Client: The target is a YceI family protein from Maribacter: MRHFFVFFLLSLIPSVVPAQHPGIQSGEITFTFVKKDVSGTVSDFTSTSVIDWDNMENSVIAGQVASETIKTGNFIRDFALRRSAYFDVDNYPVISFTSTKIQLNGERMSVEGNLTLKGISKPLTIVFKNDSDTLIGTATLFTSDFDITILKKSREANEVIITFTLQLD

The starting minibinder is: EEEKSEEEVIEEFERELIYYADEDDNEKIIKVLEKAIEFAKAKGKNSKDIKELEKLLEAYKKKQ

Predicted structure:
């Protein structure tokens, strides 16, 4: 108690206030394989994101899901997708993304980064819209770029639209 | 004449399962699973792999 007044006076110029860097609490990742109109999910989401609320462009957005959790509403399709011709989950149990550049433009947040899928890393840009404590993002990729060919007709036949719904701390 | 590798045959089964699942062709899915089980037994695959395929076949027949 005797030190209360001394600390009060000396704290008029606080030298440090730790920045709060909450992570991403949870995430839901859904996708649609466009040509077949097949929708699905991947889960067991974990994140090592570091969010800088004061300077969002300084944040690191990073996360992963377990490839074995893929679900499309058909358990035979899901079984086949886990096998060696597709996701090969025994060899590649993790699908991951790590941001390299974040740019704010109005209500949009453009997150450039690297997606690692089936052991192949490719650039991916996710465009998020901030809705309070939620980031809702979309990205497009071609599964054949990652050695996952669903339809052999063309690269474009393997288009997937991905939706990210991330809950911030 | 070129002989398909074990890996190529397995990948063909996996692609057929996707194709027939997308077509909702139950009879073909059952046939592919039965052929995959026969192939796995003939190649001396371990009992875990065969049991997994047999569980899928049983589950799919029950779905019908």
């Amino acid at each position: 108690m005797r030190h209360f007044f001394v600390f009060f006076l000396l704290s008029l110029i606080p030298s440090v206030v730790p920045a709060q860097h909450p992570g991403i609490q949870s995430g839901e990742i859904t996708f649609t394989f466009v040509k077949k109109d097949v929708s699905g999910t991947v889960s067991d989401f974990t994140s090592t994101s570091v969010i800088d609320w004061d300077n969002m462009e300084n944040s690191v957005i990073a996360g992963q899901v377990a490839s074995e959790t893929i679900k499309t509403g058909n358990f035979i399709r899901d079984f086949a997708l886990r096998r060696s011709a597709y996701f090969d989950v025994d060899n590649y149990p993790v699908i991951s993304f790590t941001s390299t550049k974040i740019q704010l433009n109005g209500e949009r947040m453009s997150v450039e980064g690297n997606l690692t899928l089936k052991g192949i890393s490719k650039p991916l840009t996710i465009v998020f819209k901030n809705d309070s404590d939620t980031l809702i993002g979309t990205a497009t990729l071609f599964t054949s770029d990652f050695d996952i060919t669903i339809l052999k007709k063309s690269r474009e036949a393997n288009e997937v639209i991905i939706t990210f719904t991330l809950q911030l701390d | 004449e070129e002989e398909k590798s074990e890996e190529e045959v397995i990948e063909e089964f996996e692609r057929e399962l996707i194709y027939y699942a997308d077509e909702d062709d139950n009879e073909k899915i059952i046939k592919v699973l039965e052929k995959a089980i026969e192939f796995a037994k003939a190649k001396g695959k371990n009992s875990k792999d065969i049991k997994e395929l047999e569980k899928l076949l049983e589950a799919y027949k029950k779905k019908q």

Consultant: All structures here, and all verdicts on whether binding rises, falls or holds, are computed rather than measured.

Client: In the first trial, does changing the binder's glutamate 14 to methionine and glutamate 58 to lysine enhance binding?

Consultant: Yes, it enhances predicted binding. Binder Glu14, in helix 1, makes a salt bridge with target Arg83 and hydrogen bonds to Ser84 and the Ala85 backbone. Methionine trades those bonds for packing against target Phe79, Ala80, Arg83 and Tyr86, suggesting that this spot suits a flexible nonpolar chain. Position 58 makes no lasting contact, so Met14 is the likelier contributor, though it is not tested alone. Both replacements carry forward.

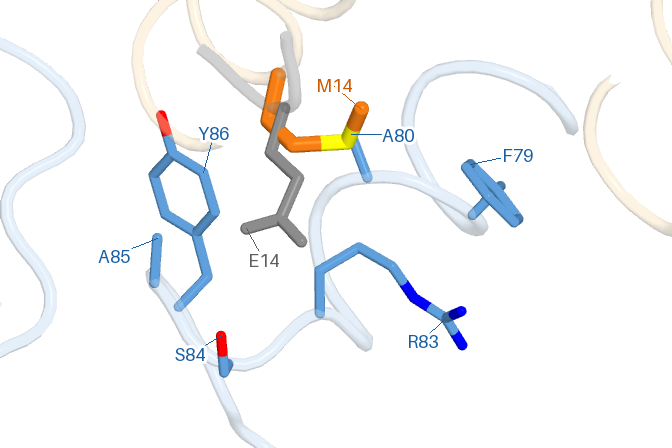
Glutamate 14 to methionine, with the old side chain gray, the new one orange, and target residues including Phe79, Arg83 and Tyr86 blue. The close-ups each come from a single predicted structure, whose polar contacts are dashed; some don't hold up in repeat predictions, and the text doesn't count them.

Client: Is it worth pursuing aspartate 49 to glycine, leucine 56 to lysine and tyrosine 60 to arginine?

Consultant: No, it is predicted to bind far worse than the best design so far. Binder Leu56 and Tyr60, in helix 3, cover target Phe75 and Ile76, with Leu56 also reaching Phe79, while binder Asp49 has no stable contact. The variant cannot be placed reliably, plausibly because two positive charges now face a hydrophobic patch.

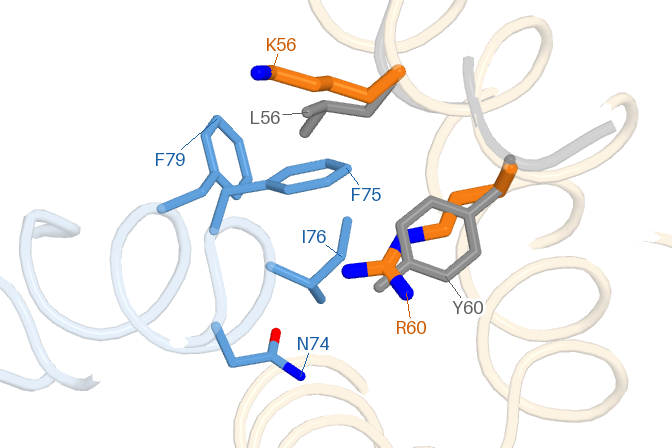
Leucine 56 to lysine and tyrosine 60 to arginine, overlaid on the earlier pose beside target Phe75, Ile76 and Phe79.

Client: Frankly, are glutamate 23 to lysine, glutamate 52 to isoleucine and leucine 56 to phenylalanine bad news for binding?

Consultant: No, the prediction is neutral, and none is kept. Binder Ile52 loses the salt bridge to target Arg83 but still rests on Phe79. Binder Phe56 holds target Ile76 and Phe79 but leaves Phe75, and position 23 gives up a glancing contact with target Lys36. New packing of binder Ala21 and Leu33 against target Ile76 may offset the losses.

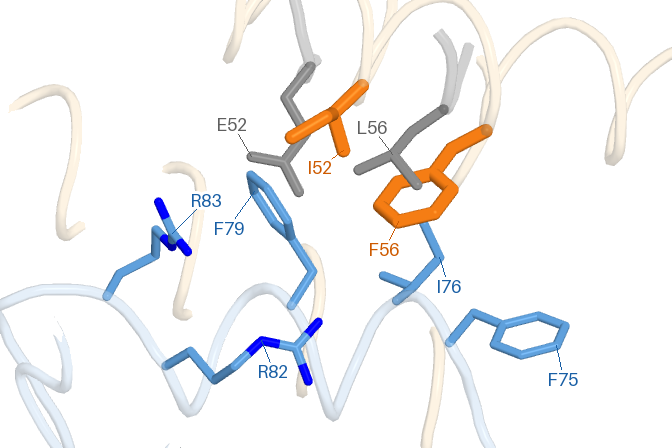
Leucine 56 to phenylalanine and glutamate 52 to isoleucine, near target Ile76, Phe79 and Arg83.

Client: Would I regret ordering lysine 45 to leucine with leucine 56 to methionine?

Consultant: Not really; predicted binding is about unchanged. Binder Met56 meets target Phe75, Ile76 and Phe79 just as leucine does, as one might expect from a similarly sized hydrophobic chain. Position 45 lies in a binder loop and engages nothing consistently on the target. The best design so far stands.

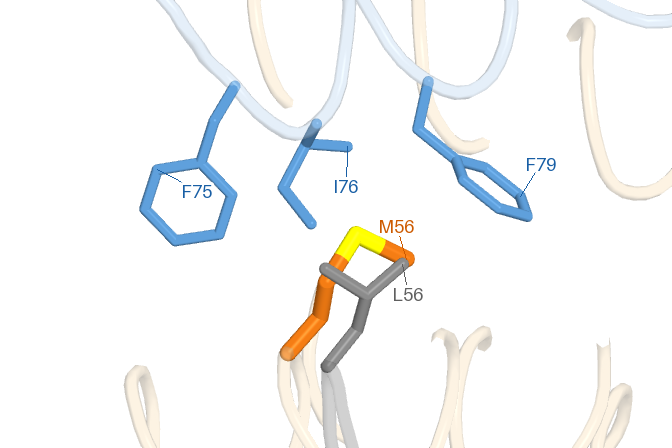
Leucine 56 to methionine, beside target Phe75, Ile76 and Phe79.

Client: Rate glutamate 11 to methionine, aspartate 22 to asparagine and isoleucine 29 to valine: helps, hurts or neutral?

Consultant: It hurts predicted binding badly, and no dependable pose emerges. Binder Asp22 pairs with target Lys36 and Arg77, salt bridges that neutral asparagine cannot make. That is a plausible cause, but binder Glu11 against target Ala85 and binder Ile29 against target Ile76 also change.

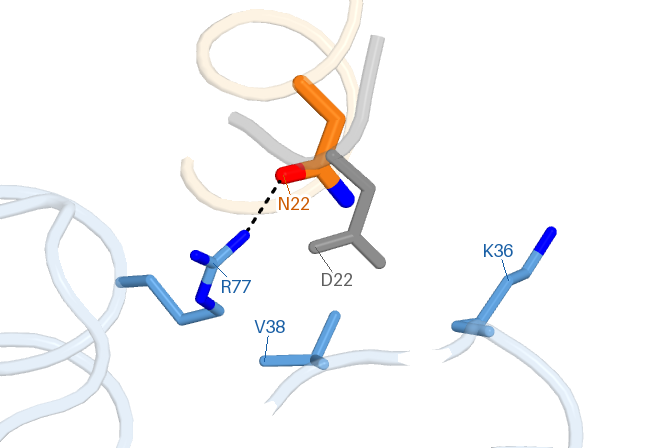
Aspartate 22 to asparagine, near target Lys36, Val38 and Arg77.

Client: Is glutamate 11 to aspartate with leucine 56 to phenylalanine expected to keep, gain or lose binding?

Consultant: It is expected to keep it, and the best design so far stays. Binder Asp11 still touches target Ala85, and binder Phe56 spans target Phe75, Ile76 and Phe79. Binder Leu33 takes over from Ile29 against target Ile76. Both replacements preserve the side chain's character, which may be why little changes.

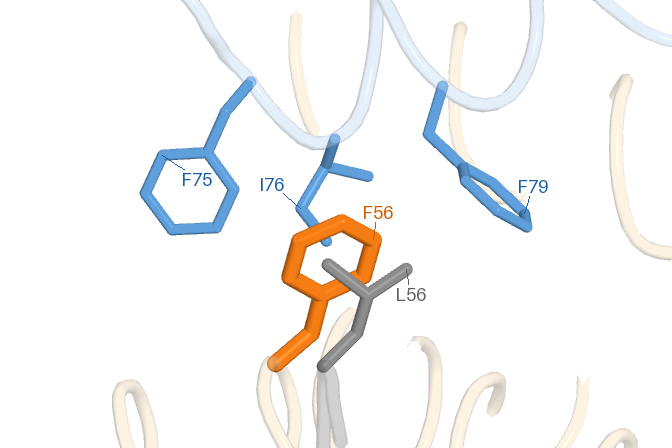
Leucine 56 to phenylalanine, beside target Phe75, Ile76 and Phe79.

Client: Does arginine 15 to tyrosine with alanine 21 to asparagine enhance binding?

Consultant: No, it sharply reduces predicted binding, leaving the pose uncertain. Binder Arg15 donates hydrogen bonds to the backbone of target Thr149 and Ile150, despite the like charge of nearby Lys152. Tyrosine may not reproduce those bonds, and asparagine adds a polar group where binder Ala21 nestles against target Arg77. Either could be responsible.

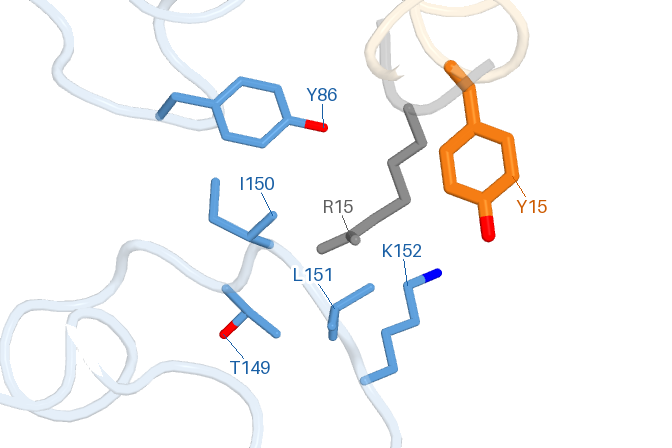
Arginine 15 to tyrosine, near target Thr149, Ile150 and Lys152.

Client: Is the variant with glutamate 11 to glutamine, leucine 33 to methionine and leucine 56 to serine worth pursuing?

Consultant: No, its computed binding is much worse. Binder Ser56 reaches only target Phe79, abandoning Phe75 and Ile76, so it is probably too small and polar for this patch. Binder Arg15 also loses its hydrogen bonds to the target backbone. Position 11 still meets target Ala85, and position 33 still only grazes target Ile76.

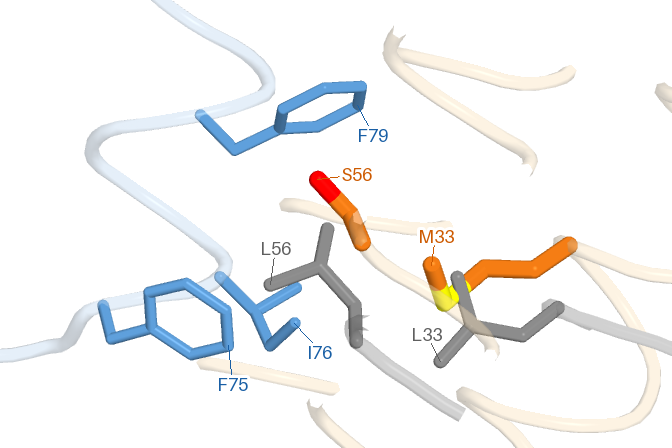
Leucine 56 to serine and leucine 33 to methionine, with target Phe75, Ile76 and Phe79.

Client: Is methionine 14 to phenylalanine with isoleucine 29 to valine bad news?

Consultant: Yes, predicted binding suffers greatly. Binder Phe14 keeps target Phe79, Ala80 and Arg83 but loses Tyr86, and binder Ile18 comes away from target Leu81. A rigid ring may fit less well than pliable methionine. Binder Val29 still contacts target Ile76, as binder Ala21 now does, but the shorter valine could share the blame.

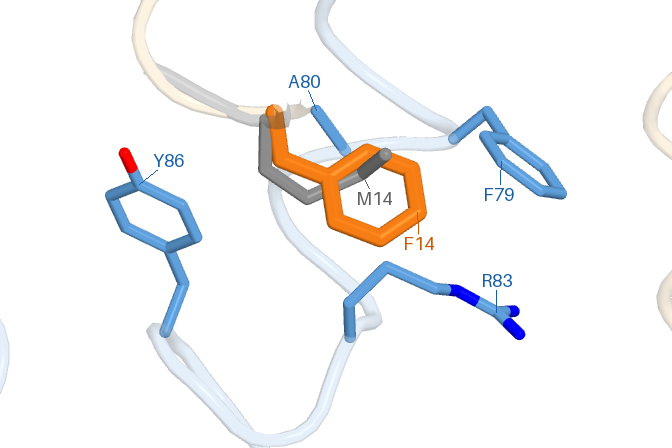
Methionine 14 to phenylalanine, among target Phe79, Ala80, Arg83 and Tyr86.

Client: Would I regret ordering alanine 21 to proline, isoleucine 29 to leucine and tyrosine 60 to phenylalanine?

Consultant: Probably; predicted binding gets far worse, with no trustworthy pose to inspect. Proline may distort the binder's helix 1 just where alanine meets target Arg77. The replacements at binder positions 29 and 60, which both contact target Ile76, are chemically milder, but their effects cannot be separated.

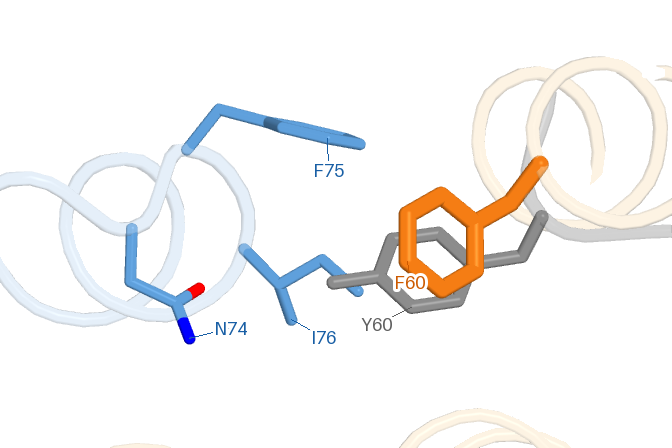
Tyrosine 60 to phenylalanine, near target Asn74, Phe75 and Ile76.

Client: How do you rate glutamate 16 to glutamine, alanine 21 to valine and leucine 56 to phenylalanine?

Consultant: The set helps predicted binding, and all three carry forward. Where binder Ala21 touches only target Arg77, valine also reaches Asn74 and Ile76. Binder Phe56 keeps leucine's partners, and Gln16 has no persistent contact. Binder Glu23 gains a salt bridge to target Lys36 and binder Asp49 meets target Phe79, although binder Arg15 loses its hydrogen bonds to the target backbone. Since Phe56 also appears in neutral trials, valine filling spare room is the likeliest explanation, though unproven.

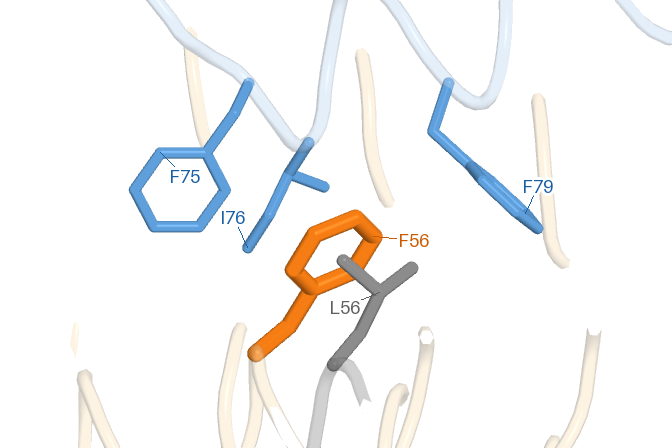
Leucine 56 to phenylalanine, facing target Phe75, Ile76 and Phe79.

Client: Should I expect glutamate 11 to leucine, valine 21 to aspartate and aspartate 22 to glutamate to keep, gain or lose binding?

Consultant: Expect a large loss. Binder Asp21 hydrogen bonds to target Asn74 but gives up valine's packing against Ile76 and Arg77. Binder Glu22 loses hold of target Lys36 and Arg77, suggesting that charge alone is insufficient without the right geometry. Binder Leu11 adds contact with target Arg83, and binder Glu52 pairs with target Arg82, apparently without compensating.

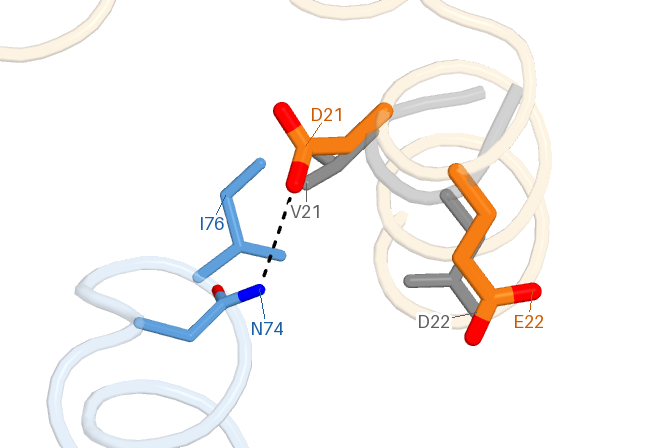
Valine 21 to aspartate and aspartate 22 to glutamate, with the old binder overlaid on the new pose near target Asn74 and Ile76.

Client: Does arginine 15 to lysine with valine 21 to leucine enhance binding?

Consultant: No, modelled binding falls steeply. Binder Lys15 shifts from target Lys152 to Tyr86, while binder Leu21 keeps all of valine's partners. Target Lys36 switches its salt bridge from binder Glu23 to Asp22. Leucine may be too bulky here, but the contacts do not explain so large a drop.

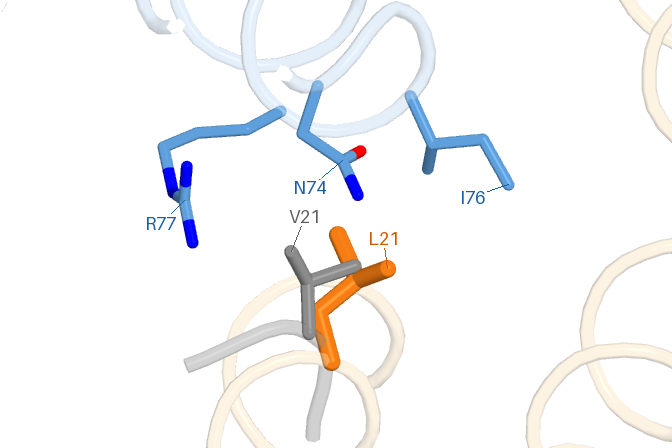
Valine 21 to leucine, beside target Asn74, Ile76 and Arg77.

Client: Is it worth pursuing valine 21 to leucine, aspartate 22 to lysine and tyrosine 60 to tryptophan?

Consultant: No, it is predicted to bind far worse and finds no convincing placement. Binder Lys22 would face target Lys36 and Arg77, probably turning attraction into repulsion. Tryptophan could disturb binder Tyr60's hydrogen bond to target Asn74, and leucine again adds bulk at position 21.

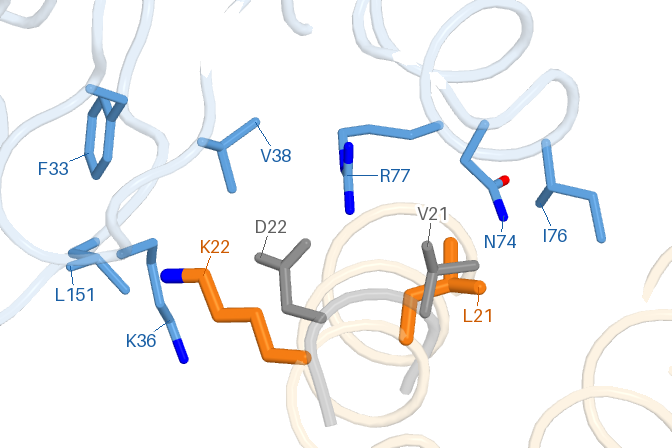
Valine 21 to leucine and aspartate 22 to lysine, overlaid on the earlier pose near target Lys36, Ile76 and Arg77.

Client: Are glutamate 11 to aspartate, isoleucine 29 to leucine and alanine 59 to isoleucine bad news?

Consultant: No, good news: predicted binding rises, and all three are kept. Binder Asp11 adds a hydrogen bond to target Ser84 while staying against Ala85. In helix 2, binder Leu29 settles against target Ile76, which isoleucine by now only brushes. Binder Ile18 regains target Arg77, while position 59 loses its faint contact with target Phe75. Asp11 and Leu29 each appear earlier without a gain, so any benefit may depend on their surroundings.

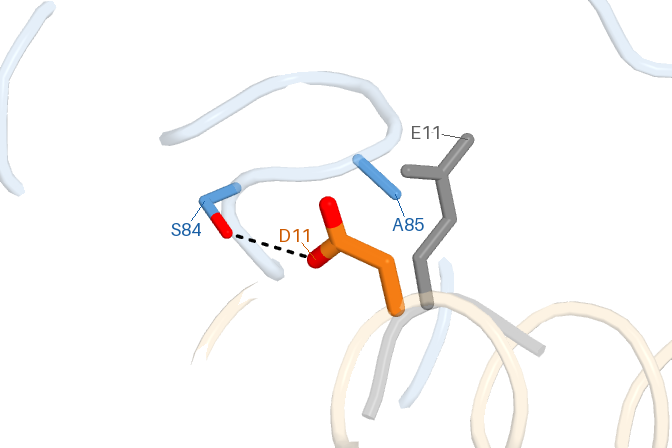
Glutamate 11 to aspartate, beside target Ser84 and Ala85.

Client: Would I regret ordering asparagine 26 to aspartate with glutamate 52 to lysine?

Consultant: Not really; computed binding is about the same, and neither is adopted. Binder position 52 leans on target Phe79 with either charge, probably through the side chain's nonpolar stem. Binder position 26 has no regular target partner either way.

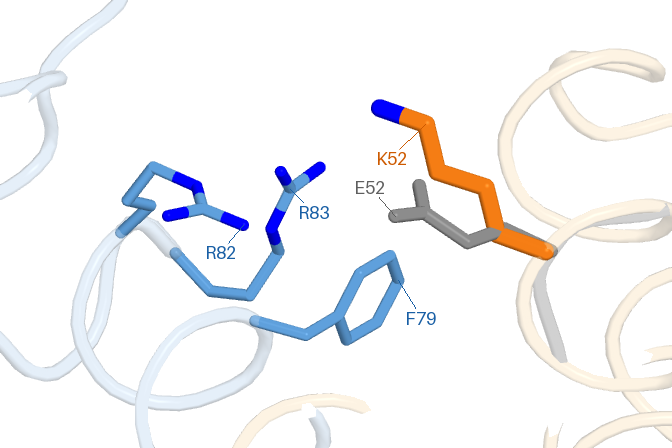
Glutamate 52 to lysine, near target Phe79, Arg82 and Arg83.

Client: Which design is best overall?

Consultant: The one combining Asp11, Met14, Gln16, Val21, Leu29, Phe56, Lys58 and Ile59, which is predicted to bind far better than the start: EEEKSEEEVIDEFMRQLIYYVDEDDNEKLIKVLEKAIEFAKAKGKNSKDIKELEKFLKIYKKKQ

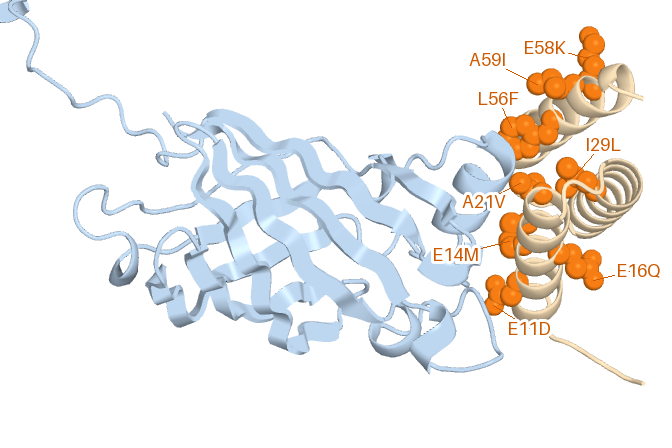
The final complex, with the target pale blue, the binder pale orange and side chains that differ from the start as orange spheres.

Client: What does this target want from a binder?

Consultant: The predictions favor hydrophobic cover for the target helix bearing Phe75, Ile76, Phe79 and Ala80. On the binder, that means flexible methionine at 14, compact valine at 21, leucine at 29 and a large nonpolar residue at 56, where leucine, methionine and phenylalanine all serve. Binder Leu17, Ile18 and Leu53 complete the packing but are never varied.

Around that core, they favor binder Asp22 facing target Lys36 and Arg77, binder Asp11 beside target Ser84, and binder Tyr60 reaching target Asn74 and Ile76. Binder position 52 is tolerant, whereas Arg15 is safer left alone.

They disfavor polar or charged residues at 56, phenylalanine at 14, valine at 29, proline, leucine or polar residues at 21, and the replacements tried for Asp22 and Tyr60. Every trial combines replacements, so each of these preferences remains an inference.